A binder at this site had to solve a mixed chemical problem: covering exposed hydrophobic side chains on helices and a neighbouring strand while accommodating the acids and arginines scattered among them. The target was a NifB/NifX family molybdenum-iron cluster-binding protein from Geomonas, possibly one domain of it, and the binder was an antibody Fv.

Target sequence: MELRVALASSDGIVVDQHFGRATRFSIYRLTDGGWEHLEDRDNIPACAGQEHADGMLEQTAEVISDCRGVAVARIGVTAMDVLLARRIFPFVLELPVGEALQVLQKSKLIHRAIKS

Starting design: VH: EVQLVESGPALVKPTQTLTLTCSFSGFSVSTRGVFISWIRQPPGKALEWLALITVRSPLQYITYSSSLKTRLTISKDTSKSQVVLTMTNMDPVDTATYYCARVIGDDFDYNSYFELWGRGTLVTVSS VL: QPVLTQPPSASGTPGQRVTISCSGSSSNIGRNYVSWYQQVPGTAPKLLIYGNNKRPSGVPDRFSGSKSATSASLAISGLQSEDEADYYCAALDDSSLLSWVFGGGTKLTVL

Structure prediction before any mutation:
Amino acid sequence: MELRVALASSDGIVVDQHFGRATRFSIYRLTDGGWEHLEDRDNIPACAGQEHADGMLEQTAEVISDCRGVAVARIGVTAMDVLLARRIFPFVLELPVGEALQVLQKSKLIHRAIKS
Amino acid sequence: EVQLVESGPALVKPTQTLTLTCSFSGFSVSTRGVFISWIRQPPGKALEWLALITVRSPLQYITYSSSLKTRLTISKDTSKSQVVLTMTNMDPVDTATYYCARVIGDDFDYNSYFELWGRGTLVTVSS
Amino acid sequence: QPVLTQPPSASGTPGQRVTISCSGSSSNIGRNYVSWYQQVPGTAPKLLIYGNNKRPSGVPDRFSGSKSATSASLAISGLQSEDEADYYCAALDDSSLLSWVFGGGTKLTVL
Repeated sequence: MELRVALASSDGIVVDQHFGRATRFSIYRLTDGGWEHLEDRDNIPACAGQEHADGMLEQTAEVISDCRGVAVARIGVTAMDVLLARRIFPFVLELPVGEALQVLQKSKLIHRAIKS
Repeated sequence: EVQLVESGPALVKPTQTLTLTCSFSGFSVSTRGVFISWIRQPPGKALEWLALITVRSPLQYITYSSSLKTRLTISKDTSKSQVVLTMTNMDPVDTATYYCARVIGDDFDYNSYFELWGRGTLVTVSS
Repeated sequence: QPVLTQPPSASGTPGQRVTISCSGSSSNIGRNYVSWYQQVPGTAPKLLIYGNNKRPSGVPDRFSGSKSATSASLAISGLQSEDEADYYCAALDDSSLLSWVFGGGTKLTVL
């Protein structure tokens, strides 16, 4: 029931990364007092023989599998499908972290991701 | 063999709501990375993108043409392998062939495209 | 009004090379990949080129695509009578998420 979100941010200051190439996610949880930063998670794409094959997007989604929303600077069709299949709703925005979190907090879509 | 078949009325009166169904087959509703889109083409004119919807996701993700979004609703029924488009307040300028298409892409390069198209269905809006 | 600009017509004789241009902006072709569609009169569009320059299975290698800055080009070498069709470019437009824009189409006549 705890609401967690991930922000694709190289520096922890601005959402600046494409989901498929993201190297770091900042993880926040929503509390009564607002958003609390939990940790940063490194992401290294895992490919058999350095291929950009099926499964690389799924492994990135696994890094944030406890989240119900992810803010990214850009996202493609297959990444959208992979995230939505895991009930993780993607938000496409290039904003400072604080503004991105406000957008995510107000969204009905994150609450729909929790239902089920 | 993947197929998409559009169905709906051939004739609609102005102000009525159009309902179109895209029935698809030859791939599982659980296929990774697939979306369904609607595109229209007025007679003798260019293609115009209308809407996109997810296929397999338990969550619906939907995008609409910004100019038409107040008139469009797209939904899916995966038990029937169908996607439905409604368009309200039809006008003679909406006379067009309506296509559904399967969308896939290469996620690492933002490369998404209309891979396969239905044969289209002509909708005439006449007074 | 189509967002992407194509010449309304093009022509060539069998064996010639013909190019069809597609002009866009930084929000579409400048940042996103281009796909091309062939529409033979009376039929649905068919995917011809994706990813700027890639051909799906079954499309002859005399069809090629390229992109530079905010413009794209479709080239048809060794023109054949069966290439007579309408050709459309398309790209995602970043003005909204997962939203496409099309060119106005080019009618290719094979003389």

All structures and effects on binding here came from prediction, so they are presumably reasonable guesses rather than measurements. Numbering runs sequentially along each chain; residues labelled heavy or light are the antibody's, and every mutation was in the heavy chain.

Round 1 combined Q60D in CDR-H2 with Y110D in CDR-H3. Heavy Gln60 had no steady contact, while heavy Tyr110 lay against target His18, Arg74 and Ile75, hydrogen-bonding to His18 and the Ile75 backbone. Predicted binding was judged better than the start's, and this became the running best. Heavy Asp110 formed a salt bridge with target Arg74, heavy Asp60 grazed target Phe89, and heavy Asp109 lost its bridge to target Arg21. The new charge pair was a plausible cause, but neither mutation was tested alone.

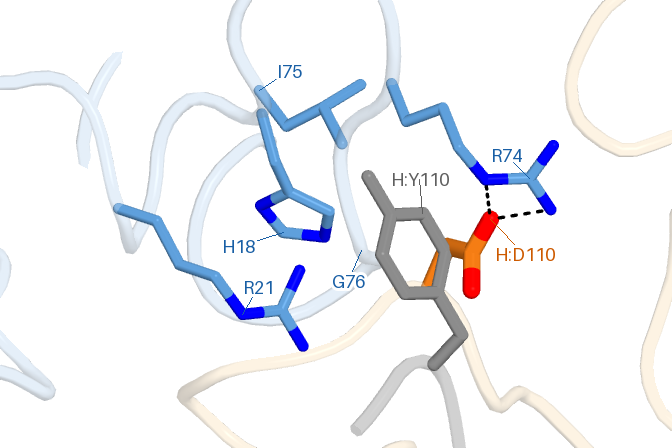
Heavy Y110D near target His18, Arg74 and Ile75, with the old side chain gray, the new one orange and target residues blue. Here and below, any dashes link polar atoms that lie close in one sampled model; the discussion ignores those that don't recur across predictions.

Round 2 paired R32S with F108Y. Heavy Arg32, in CDR-H1, formed a salt bridge with target Glu58; heavy Phe108, in CDR-H3, touched target Ala46, Cys47, His52, Met56 and Leu57, with a backbone hydrogen bond to Arg21. Predicted binding was far weaker than the running best's. No reliable complex emerged. Serine could not keep the salt bridge, though this pair alone could not assign blame.

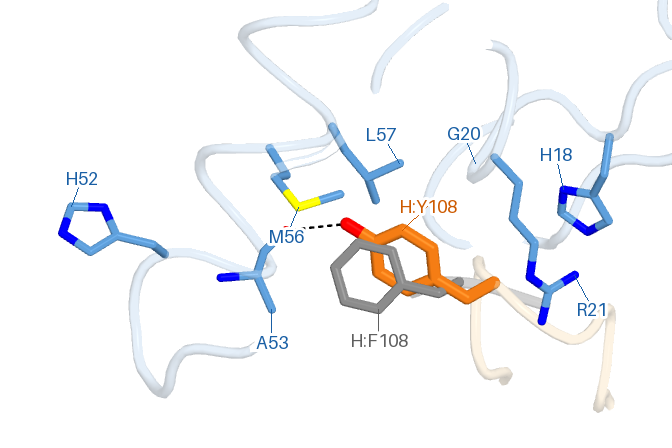
Heavy F108Y with target Arg21, His52, Met56 and Leu57.

Round 3 tried D107N and F108M. Heavy Asp107 rested against target Leu57 and Thr78, beside heavy Phe108's largely hydrophobic patch. Judged against the running best, the pair conferred essentially no change in predicted binding. Heavy Asn107 kept Leu57, while heavy Met108 shifted to target Gly20, Arg21, Cys47 and Ala48, its backbone bonding to His18. Flexible methionine may have found substitute contacts.

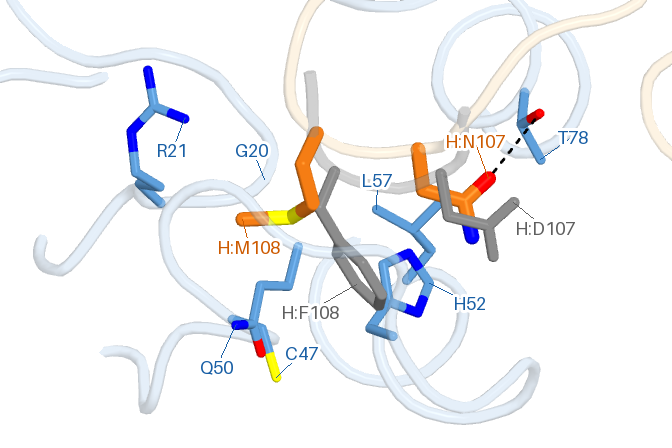
Heavy F108M and D107N with target Arg21, Cys47, Leu57 and Thr78.

Round 4 made F35W, where heavy Phe35 sat against target Val77 and Asp81 on one helix. The binder appeared, in the model, to bind far less tightly. Heavy Trp35 added target Met80 and a hydrogen bond to Asp81, but heavy Arg56 lost its Asp81 salt bridge and heavy Phe108 lost its hold on target Arg21 and Met56. Despite gains elsewhere, the larger ring probably disturbed its neighbours.

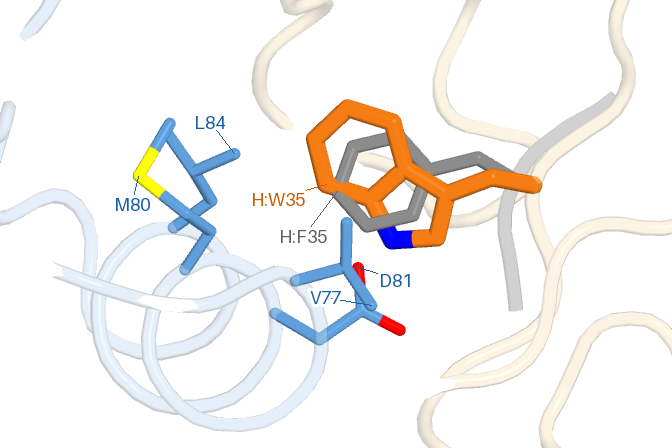
Heavy F35W with target Val77, Met80 and Asp81.

Round 5 introduced R32P alone, replacing the heavy arginine paired with target Glu58. The complex was predicted to form far less readily, with no dependable arrangement. Proline both removes the charge and restricts the backbone, and either could have mattered.

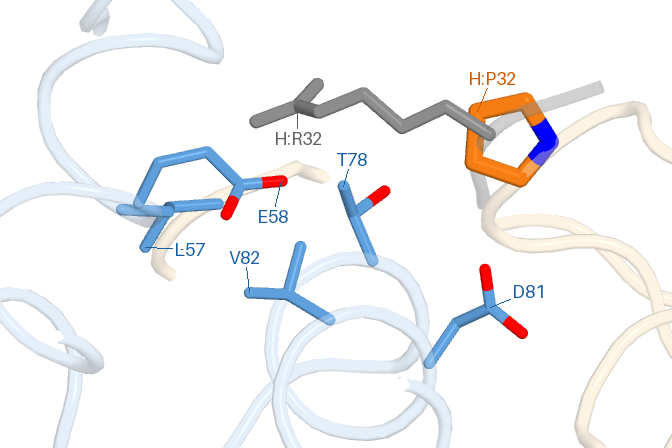
Heavy R32P with target Glu58, Thr78 and Asp81.

Round 6 combined F35M and Y61L. Heavy Phe35 touched target Val77 and Asp81, and heavy Tyr61, in CDR-H2, covered target Met80, Leu84 and Phe89. Predicted binding was judged far worse, and the model could not place the antibody with confidence. Both replacements were hydrophobic, so flat aromatic shape may have counted at one or both positions.

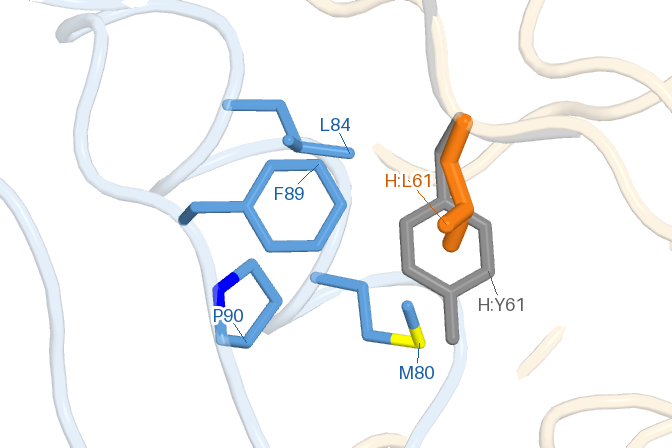
Heavy Y61L, laid onto the earlier design's pose, with target Met80, Leu84 and Phe89.

Round 7 joined R32S to F108W, changing the heavy residues that met target Glu58 and the Cys47, Met56 and Leu57 patch. Computed binding was far weaker than the running best's, without a trustworthy complex. Loss of heavy Arg32 was a recurring suspect, leaving tryptophan's own effect unknown.

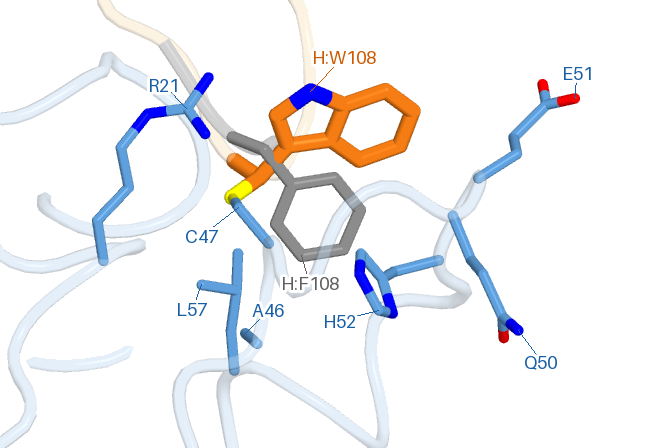
Heavy F108W with target Arg21, Cys47, His52 and Leu57.

Round 8 tested L59I in CDR-H2, where heavy Leu59 touched target Leu84, Arg87 and Ala113. It conferred about the same predicted binding as the running best. Heavy Ile59 traded Leu84 for Phe89, and heavy Phe108 slipped off target Leu57. A similarly sized hydrophobe apparently served equally well.

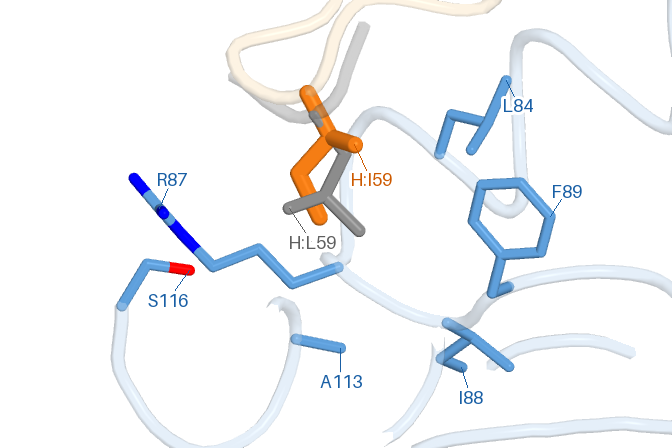
Heavy L59I with target Leu84, Arg87, Phe89 and Ala113.

Round 9 paired F108L with D109Y. Heavy Phe108 spanned its broad patch, while heavy Asp109 only brushed target His18, Arg21 and Gly76. The binder was predicted to bind less tightly. Heavy Leu108 retained only target Cys47. Heavy Tyr109 hydrogen-bonded to target His18 and Arg21, and light Asp94 gained a salt bridge to target Arg74, but these gains perhaps could not repay the lost packing.

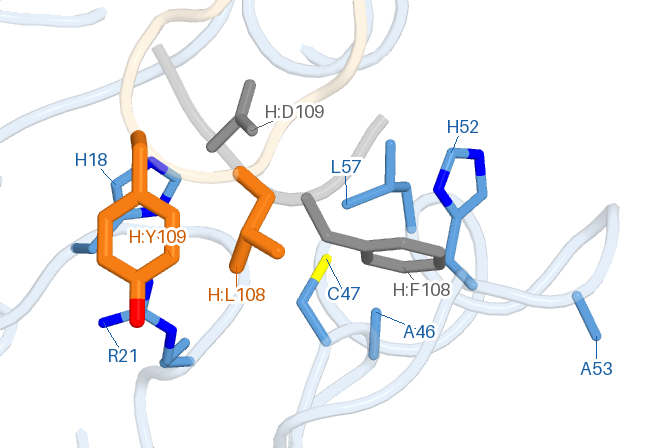
Heavy F108L and D109Y with target His18, Arg21, Cys47 and Leu57.

Round 10 brought F35Y and Y61D, again changing the heavy rings over target Val77 and over Met80, Leu84 and Phe89. In the prediction the complex formed far less readily, and its geometry was uncertain. Burying aspartate against hydrophobes would be costly, although the added hydroxyl at heavy position 35 could also have contributed.

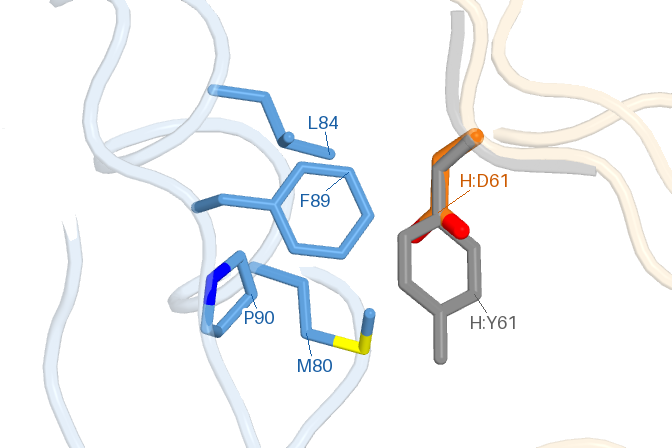
Heavy Y61D, laid onto the earlier design's pose, with target Met80, Leu84 and Phe89.

Round 11 made F108Y alone, at the heavy ring lying between target Cys47 and Leu57. Its predicted binding was judged equivalent to the running best's. Heavy Tyr108 kept the phenylalanine's contacts and added a hydrogen bond to the target Ala53 backbone, perhaps merely replacing one to water. This pointed to R32S as the likely problem in round 2.

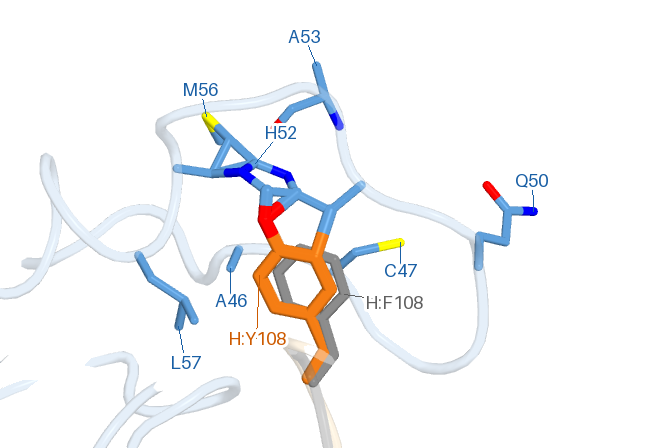
Heavy F108Y with target Cys47, Ala53, Met56 and Leu57.

Round 12 combined G33E and L59Y. The backbone of heavy Gly33 hydrogen-bonded to target Asp81, and heavy Leu59 touched target Leu84, Arg87 and Ala113. Modelled binding was far weaker than the running best's, with no credible placement. Glutamate beside Asp81 could have been repelled, or tyrosine could have been too bulky.

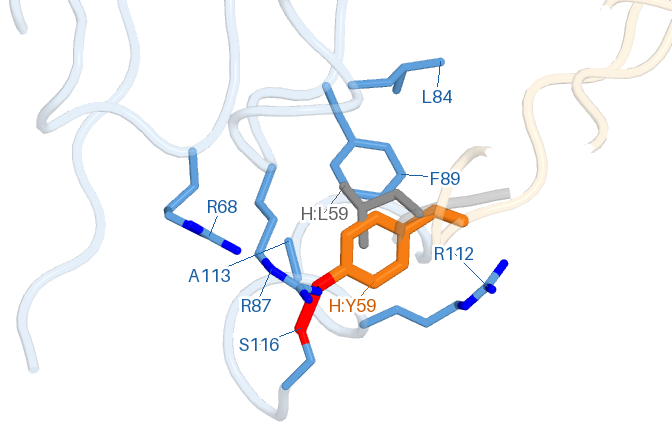
Heavy L59Y with target Leu84, Arg87 and Ala113.

Round 13 tried D106Y in CDR-H3, where heavy Asp106 made only glancing contact with target Thr78. It conferred greatly diminished predicted binding, and no convincing complex was found. So faint a contact did not explain this; crowding or a changed loop shape was possible.

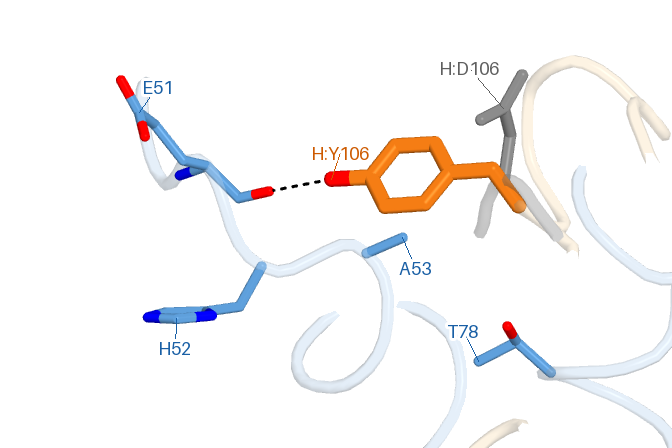
Heavy D106Y with target Glu51, His52, Ala53 and Thr78.

Round 14 made T54N in CDR-H2, where heavy Thr54 just reached target Leu84. The binder was predicted to bind more tightly, and this became the running best. Heavy Asn54 settled against Leu84 and heavy Tyr61 gained target Pro90, while heavy Ser57 and Arg56 lost packing against target Leu84 and Asp81, respectively. A subtle reseating of the loop may have helped, though the contacts gave no clear answer.

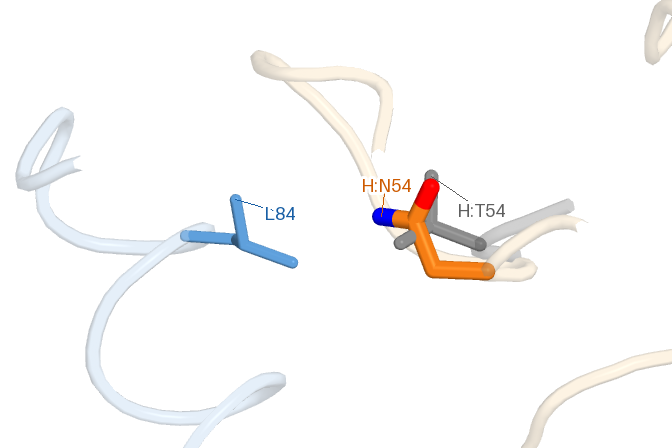
Heavy T54N with target Leu84.

Round 15 paired R56P with F108Y. Heavy Arg56 formed a salt bridge with target Asp81, and heavy Phe108 now touched target Ala46, Cys47, Ala53, Met56 and Leu57. The complex was predicted to form far less readily. Heavy Pro56 touched Asp81 without pairing its charge, heavy Tyr108 again bonded to the Ala53 backbone, and heavy Gly105 lost its hydrogen bond to target Thr78. Since F108Y had been neutral on the previous running best, R56P was the likelier cause.

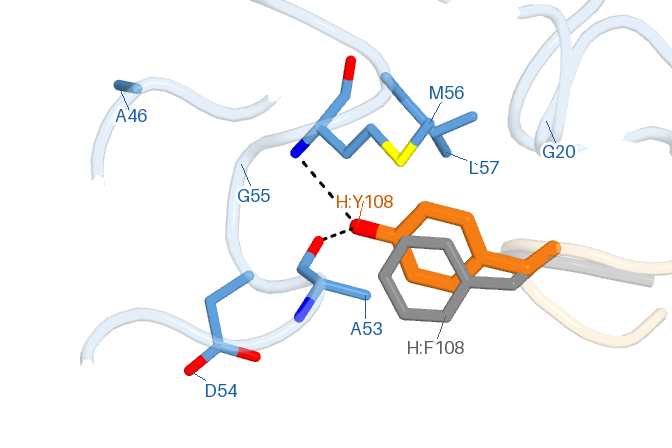
Heavy F108Y with target Ala53, Met56 and Leu57.

Round 16 combined Y61F and G105N. Heavy Tyr61 covered target Met80, Leu84, Phe89 and Pro90, and heavy Gly105's backbone bonded to target Thr78. Predicted binding was judged far worse. Heavy Phe61 kept the same partners and heavy Asn105 bonded to the target Val77 and Thr78 backbone, but heavy Pro58 left target Ala85 and Arg87, and heavy Asp107 left target Leu57. Adding a side chain at the glycine may have shifted the interface, though the missing hydroxyl was not ruled out.

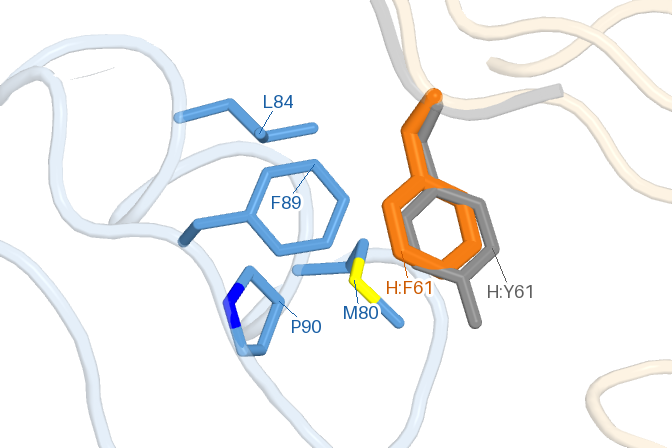
Heavy Y61F with target Met80, Leu84, Phe89 and Pro90.

The overall best was the round 14 design, carrying heavy Q60D, Y110D and T54N. Its predicted binding was far better than the start's, with a confidently modelled interface.

Final design: VH: EVQLVESGPALVKPTQTLTLTCSFSGFSVSTRGVFISWIRQPPGKALEWLALINVRSPLDYITYSSSLKTRLTISKDTSKSQVVLTMTNMDPVDTATYYCARVIGDDFDDNSYFELWGRGTLVTVSS VL: QPVLTQPPSASGTPGQRVTISCSGSSSNIGRNYVSWYQQVPGTAPKLLIYGNNKRPSGVPDRFSGSKSATSASLAISGLQSEDEADYYCAALDDSSLLSWVFGGGTKLTVL

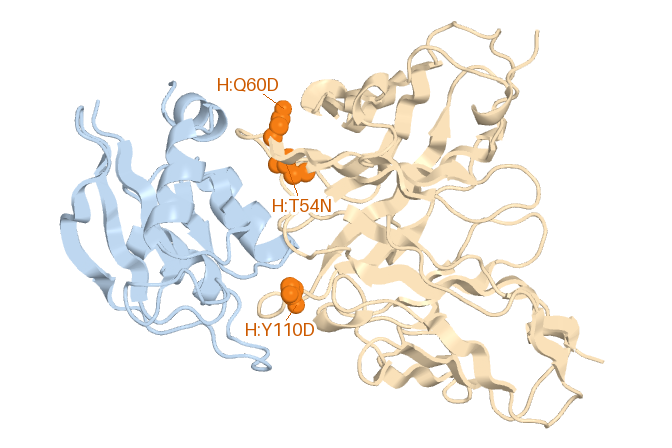
The whole final complex, target pale blue and binder pale orange, with side chains that differ from the start as orange spheres.

For this target, the predictions favored complementary charges around a closely fitted hydrophobic centre. They kept heavy Arg32 and Arg56 facing target Glu58 and Asp81, and favored heavy Asp110, introduced alongside Asp60, facing target Arg74, which light Asn32 also hydrogen-bonded. The hydrophobic surface suited heavy Phe35 over target Val77, heavy Tyr61 over Met80, Leu84 and Phe89, and heavy Asn54 beside Leu84. Heavy position 59 accepted leucine or isoleucine, and heavy 108 accepted phenylalanine, tyrosine or, alongside D107N, methionine.

The predictions argued against removing either heavy arginine, enlarging heavy Phe35 to tryptophan, or putting tyrosine at heavy 106. Heavy Gly33 and Gly105, whose backbones bonded to target Asp81 and Thr78, looked safest left alone, although each was changed only in a pair. Extra hydrogen bonds offered little predicted benefit when existing packing or salt bridges were lost.